Recognition of a pyridoxamine 5'-phosphate oxidase domain protein by a minibinder

A lone tryptophan marks the binding site on this target, a pyridoxamine 5'-phosphate oxidase N-terminal domain-containing protein. It shares the site with a largely hydrophobic helix face and many arginines and lysines. The binder has 64 residues and meets the target through two helices, the loop between them and a short tail.

Target sequence: MTLSPALSALADESFVSLTTFRRSGVGVSTPVWISRDGTELIVTTPRKSGKVKRLRNDPRVTLVPCDRRGRVKEGAAVVEGSARIVSDEETVERLGKVFARKYRLEYRVFLFIEGIVTRGDRTRVMLRISDR

Starting binder: QPFKSAGEALELLILLIRMTREYLRNVMENYDPEEETEDNSAEAVYYDHRQVGFNIAADELGVF

Backbone model:
């Protein structure tokens, strides 16, 4: 299995706007960190996020490069994909190190502040993204 | 990871404050109390927008 050229190019981006879909068909977009593990893109997100709940119903996603605020250039190419949720602790820990290597200090500071702000469940899952 | 200086500690405190404000703003903007879906609870919306809240706060401070 190989990642399509379009999806593979996204692995080099700092941020992508990830869209997941409600049952109504309405898309919800948020900027995410993106990385690669083997033949799939990976995204880290809190277990309790809306995107995880939407993906349990509908695995379709779209991805488009964006800036850190989630702003997308008009006319940017939208890349389609399918996401599955990975929650086993060993894999989540291993893939977290991939994000730590790519995003370095920013990743560590984010997780540190996230732990303070939430005061609670910091459990994260990974999304593995491949072609539809 | 240990902080390098008092300036770093202050920046993290400011990030915490701004990130918290952005979380509240995102919940207010994206939460629809009339929609009864599991993915639109205040909690789900809050967790959906953690990353963008951090990103906005960091951008405003000129860090990362």

All structures and effects on binding described here come from computation, not experiment.

Step 1. Variant E35->H brings a predicted gain in affinity over the starting binder. In the binder's connecting loop, E35 only grazes target R22, and histidine makes no lasting contact. Binder R50 also loses its packing against target T118. The substitution removes a negative charge, but the contacts do not explain the gain. This variant becomes the running best.

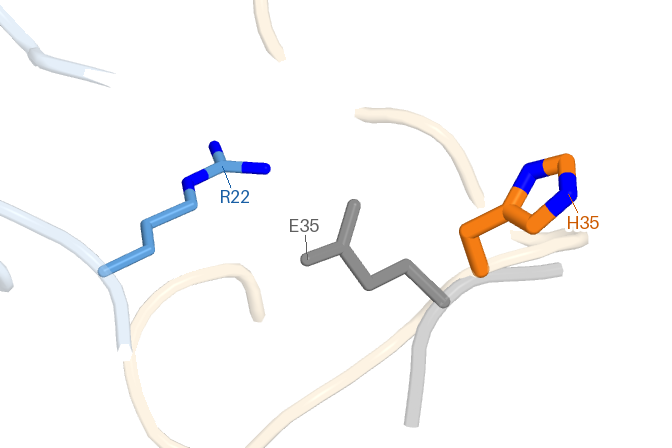
E35->H near target R22, with the old side chain gray, the new one orange and target residues blue. Each close-up shows one of several predicted models, with close polar atoms joined by dashes; a bond that most other predictions lack is treated as absent in the text.

Step 2. Against the running best, the Y47->R variant loses on predicted affinity. Both side chains, on the binder's second helix, lie against target P46, K48 and S49, and arginine adds a salt bridge to target D121. However, binder E43 loses its bridge to target K48, and the connecting loop sheds contacts with target R22 and R54. A positive charge may be unwelcome beside that lysine. Y47 stays.

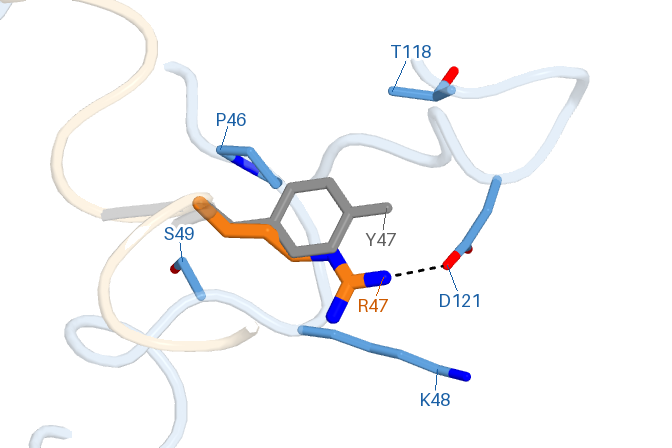
Y47->R with target P46, K48, S49, T118 and D121.

Step 3. Once D39->L is made, the binder is expected to grip the target far more loosely than the running best does. The loop aspartate forms salt bridges with target R22 and R54, which leucine cannot do. The variant cannot be placed reliably on the target, so the loss of charge pairing is only a plausible cause. D39 stays.

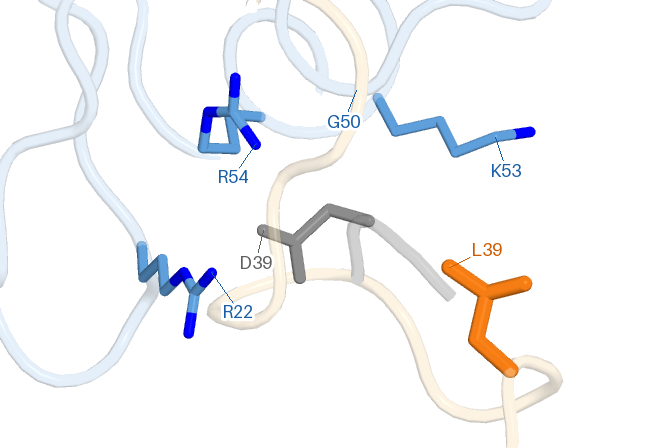
D39->L laid onto the earlier pose, with target R22, G50, K53 and R54.

Step 4. Variant Q51->W gives a gain in computed affinity. Glutamine on the second helix touches only target W33, whereas tryptophan also reaches target F15, P31, V32 and F110. The broad ring probably buries more of this hydrophobic patch. Binder L13 and I17 also settle against the target's hydrophobic helix, although binder D39 loses its bridge to target R54. W51 is carried forward.

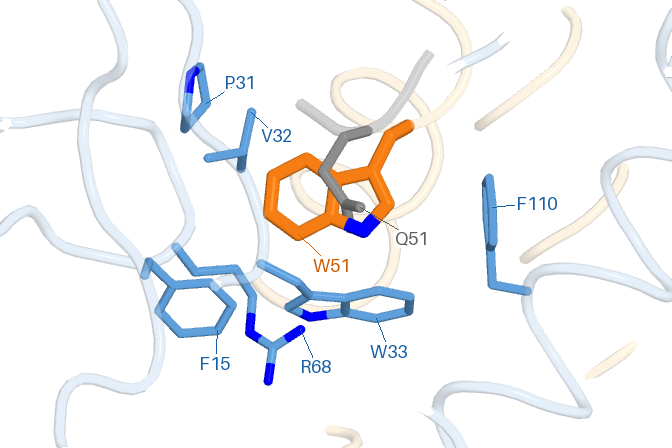
Q51->W among target F15, P31, V32, W33 and F110.

Step 5. Against the running best, the R50->I variant wins on predicted affinity by a large margin. Arginine on the second helix pairs with target E114 and hydrogen-bonds to the backbone of target R119 and D121. Isoleucine trades these bonds for packing against target F110, E114 and V117. Binder E38 and D39 meanwhile gain bridges to target R23 and R54, respectively. A compact hydrocarbon seems to suit this helix face, and shedding a positive charge may help at so basic a site. I50 is kept.

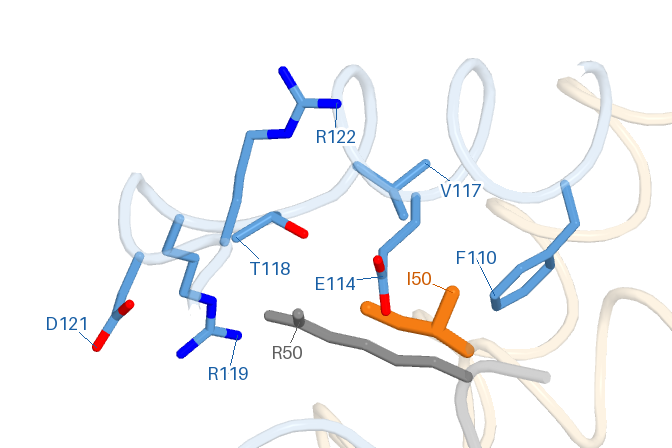
R50->I with target F110, E114, V117, R119 and D121.

Step 6. With M28->E in place, the modelled grip is about as tight as that of the running best. Methionine on the first helix has no stable partner, while glutamate pairs with target R119. An exposed salt bridge often barely repays the cost of displacing water, which may be the case here. M28 stays.

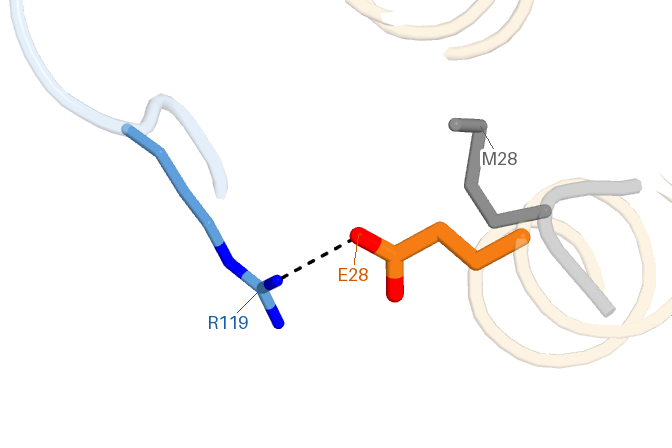
M28->E beside target R119.

Step 7. Variant H35->E brings a large predicted loss of affinity. Unlike histidine, the restored loop glutamate pairs with target R54. At the same time, binder E38 and D39 lose their bridges to target R23 and R54, and binder A58 leaves target R68. The new pairing may draw the loop into a poorer arrangement. H35 stays, in agreement with step 1.

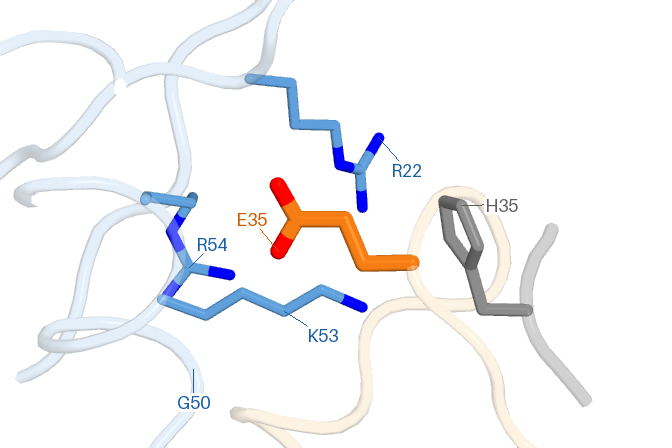
H35->E with target R22, G50, K53 and R54, the old binder laid onto the new pose.

Step 8. Against the running best, the L12->K + W51->Q variant wins on computed affinity. Position 12, on the first helix, has no steady contact before or after. Glutamine at 51 keeps target W33 and F110 but gives up the rest of the patch. In the loop, binder T37 gains a hydrogen bond to target R22, and binder D39 gains hydrogen bonds to target R23 and R54, while the loop's salt bridges to these last two lapse. Neither substitution can be credited alone, especially as tryptophan is preferred in step 4. Both are carried forward.

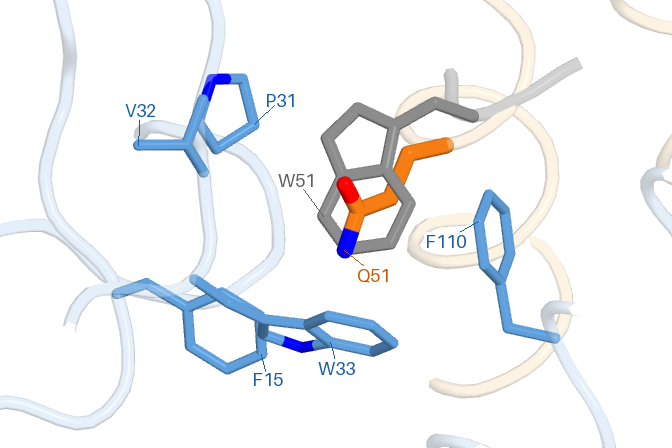
W51->Q among target F15, P31, V32, W33 and F110.

Step 9. Once T37->D is made, the binder is predicted to hold on about as tightly as the running best does. The loop's hydrogen bond to target R22 becomes a salt bridge, while binder N55 loses a hydrogen bond to target R68. Since binder D39 already pairs with R22, another acid may add little. T37 stays.

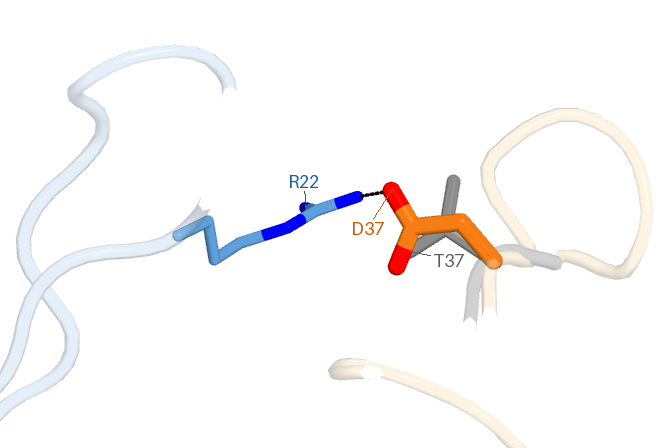
T37->D beside target R22.

Step 10. Variant D48->K shows a loss of predicted affinity. From the second helix, aspartate accepts hydrogen bonds from the backbone of target G50 and K51 and forms salt bridges with target K51 and R54. Lysine forfeits all of this and merely rests against target T30, and several loop hydrogen bonds also go. This cluster of backbone amides and positive charges appears to need an anion. D48 stays.

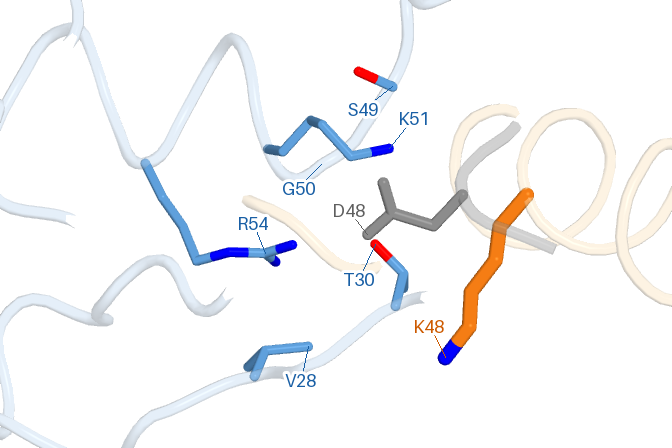
D48->K with target T30, S49, G50, K51 and R54.

Step 11. Against the running best, the E60->D variant ties on modelled affinity. Either acid, near the end of the second helix, pairs with target R69, whose flexible side chain probably accommodates the shorter reach. E60 stays.

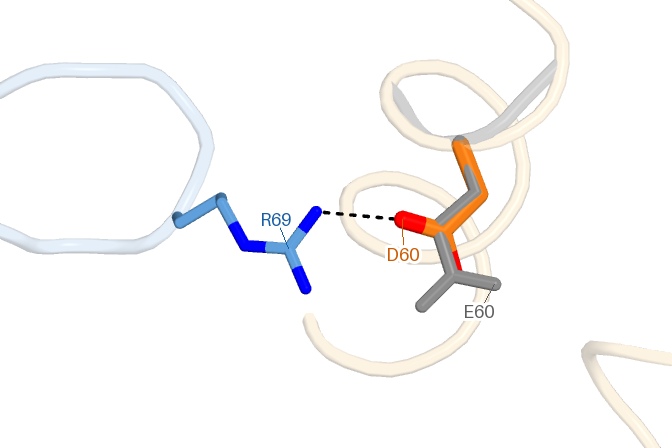
E60->D beside target R69.

Step 12. After T20->F + N40->W, the binder is expected to grip more loosely than the running best does. Phenylalanine on the first helix keeps threonine's contact with target I113 and adds V117. Tryptophan in the loop lies against target R22, as asparagine does. However, binder L24 and Y46 lose their hold on target V117, and binder Y47 leaves target T118. Added bulk may displace these neighbors, though the blame cannot be apportioned. Neither substitution is kept.

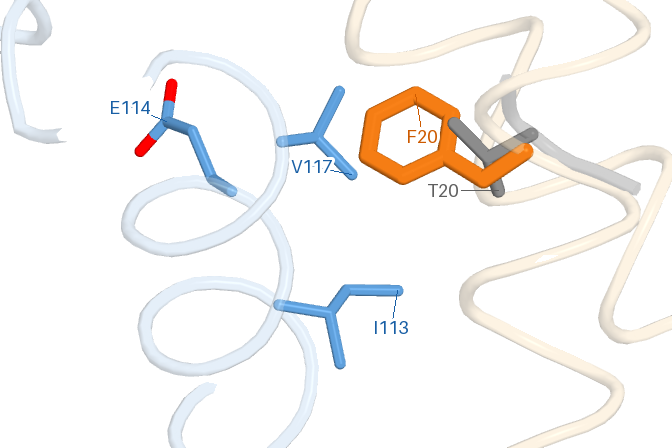
T20->F with target I113, E114 and V117.

Step 13. Variant D39->K + Y46->W gives a computed loss of affinity. Lysine in the loop exchanges aspartate's network with target R22, R23 and R54 for a hydrogen bond from its backbone to target K53. On the second helix, tryptophan loses tyrosine's hydrogen bond to the backbone of target V117 and only brushes the surface. Removing the acid is a likely cost, given step 3, but either substitution could contribute. Both are dropped.

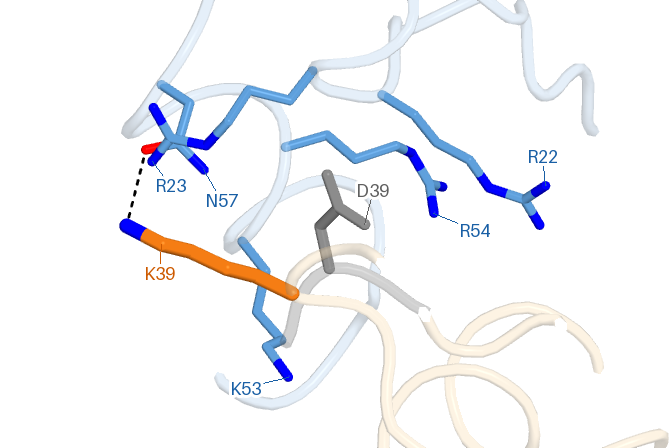
D39->K with target R22, R23, K53 and R54.

Step 14. Against the running best, the F54->Y variant ties on predicted affinity. Both rings, on the second helix, sit against target E106, F110 and I113. Tyrosine adds a hydrogen bond to target E106 but loses contact with target V109, and the two effects may cancel. F54 stays.

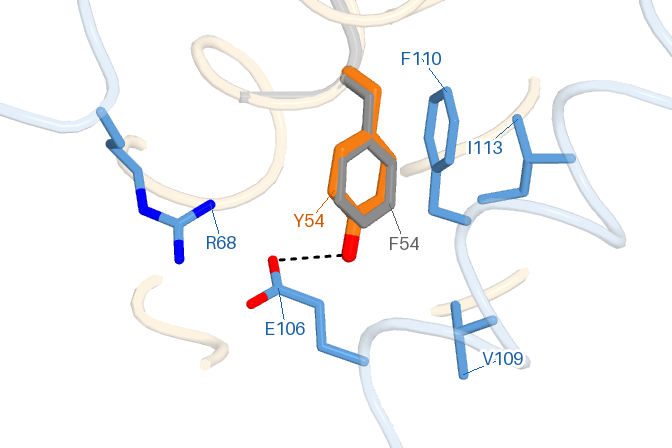
F54->Y with target E106, V109, F110 and I113.

Step 15. Once I56->Y is made, the computed grip roughly matches that of the running best. Either side chain on the second helix leans on target R69, so the ring finds no new partner. Added links from binder Y47 to target D121 and from binder D59 to target R71 bring no evident benefit. I56 stays.

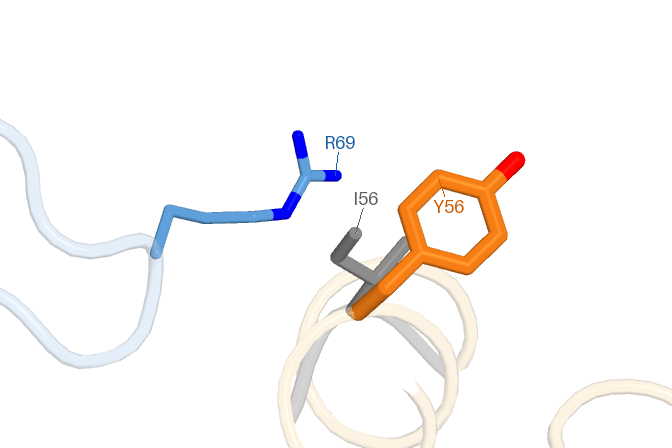
I56->Y beside target R69.

Step 16. Variant N40->H leaves predicted affinity about level. Histidine takes over the loop asparagine's packing against target R22. Binder E38 and E43 gain bridges to target R23 and K53, while binder T37 loses its hydrogen bond to target R22, apparently an even exchange. N40 stays.

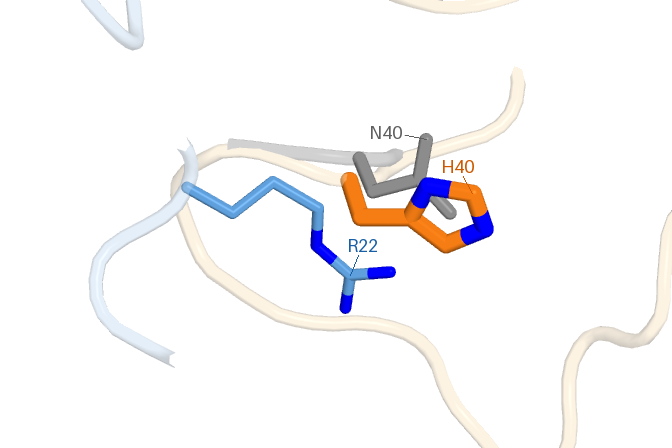
N40->H beside target R22.

Step 17. Against the running best, the R18->L + I56->E variant ties on computed affinity. Position 18 on the first helix has no lasting contact in either form. Glutamate at 56 keeps the packing against target R69 and adds a salt bridge, possibly redundant because binder D59 and E60 already pair with that arginine. Binder N55 loses a hydrogen bond to target R68. Neither substitution is kept.

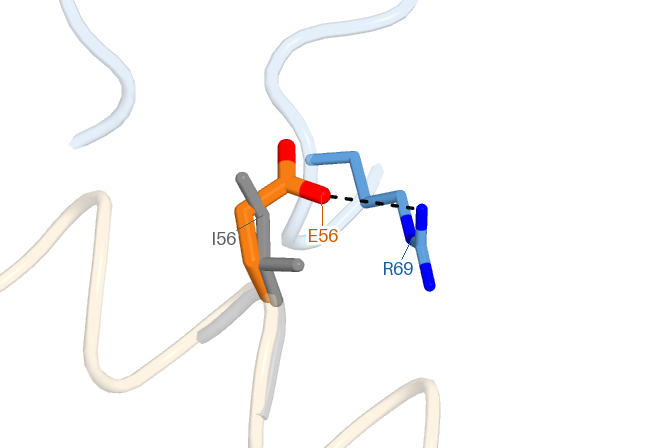
I56->E beside target R69.

The best design overall comes from step 8. It differs from the start by L12->K + E35->H + R50->I and is predicted to bind far better, with a confidently modelled interface.

Final binder: QPFKSAGEALEKLILLIRMTREYLRNVMENYDPEHETEDNSAEAVYYDHIQVGFNIAADELGVF

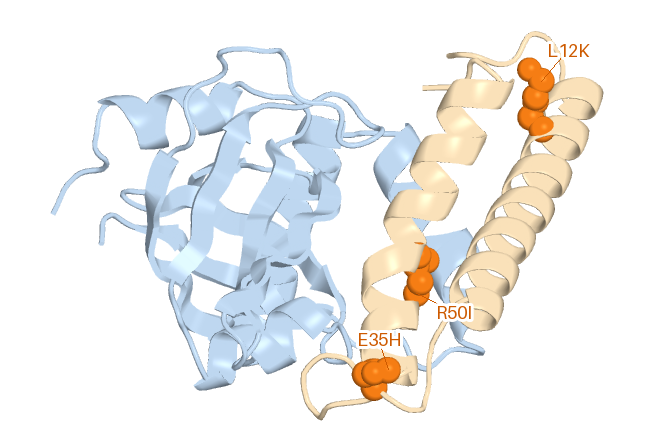
The final complex, with the target pale blue, the binder pale orange and the side chains that differ from the start as orange spheres.

The predictions favor a binder that brings acids to the target's basic patch and nonpolar side chains to its hydrophobic helix. Binder D39 and D48 anchor the polar side, around target R22, K51 and R54, and tyrosine is preferred to arginine at neighboring position 47. The nonpolar side is best served by isoleucine at binder position 50 and accepts phenylalanine or tyrosine at 54, with L13, L16, I17, L24 and F64 completing the modelled packing. Opposite target W33, both glutamine and tryptophan at position 51 appear in improved designs.

At binder position 35, the predictions favor histidine over glutamate, despite its lack of a steady contact. They weigh against removing either anchoring acid, and against bulky rings at 20 and 40 together. Extra salt bridges to target R22, R69 or R119 offer little predicted gain.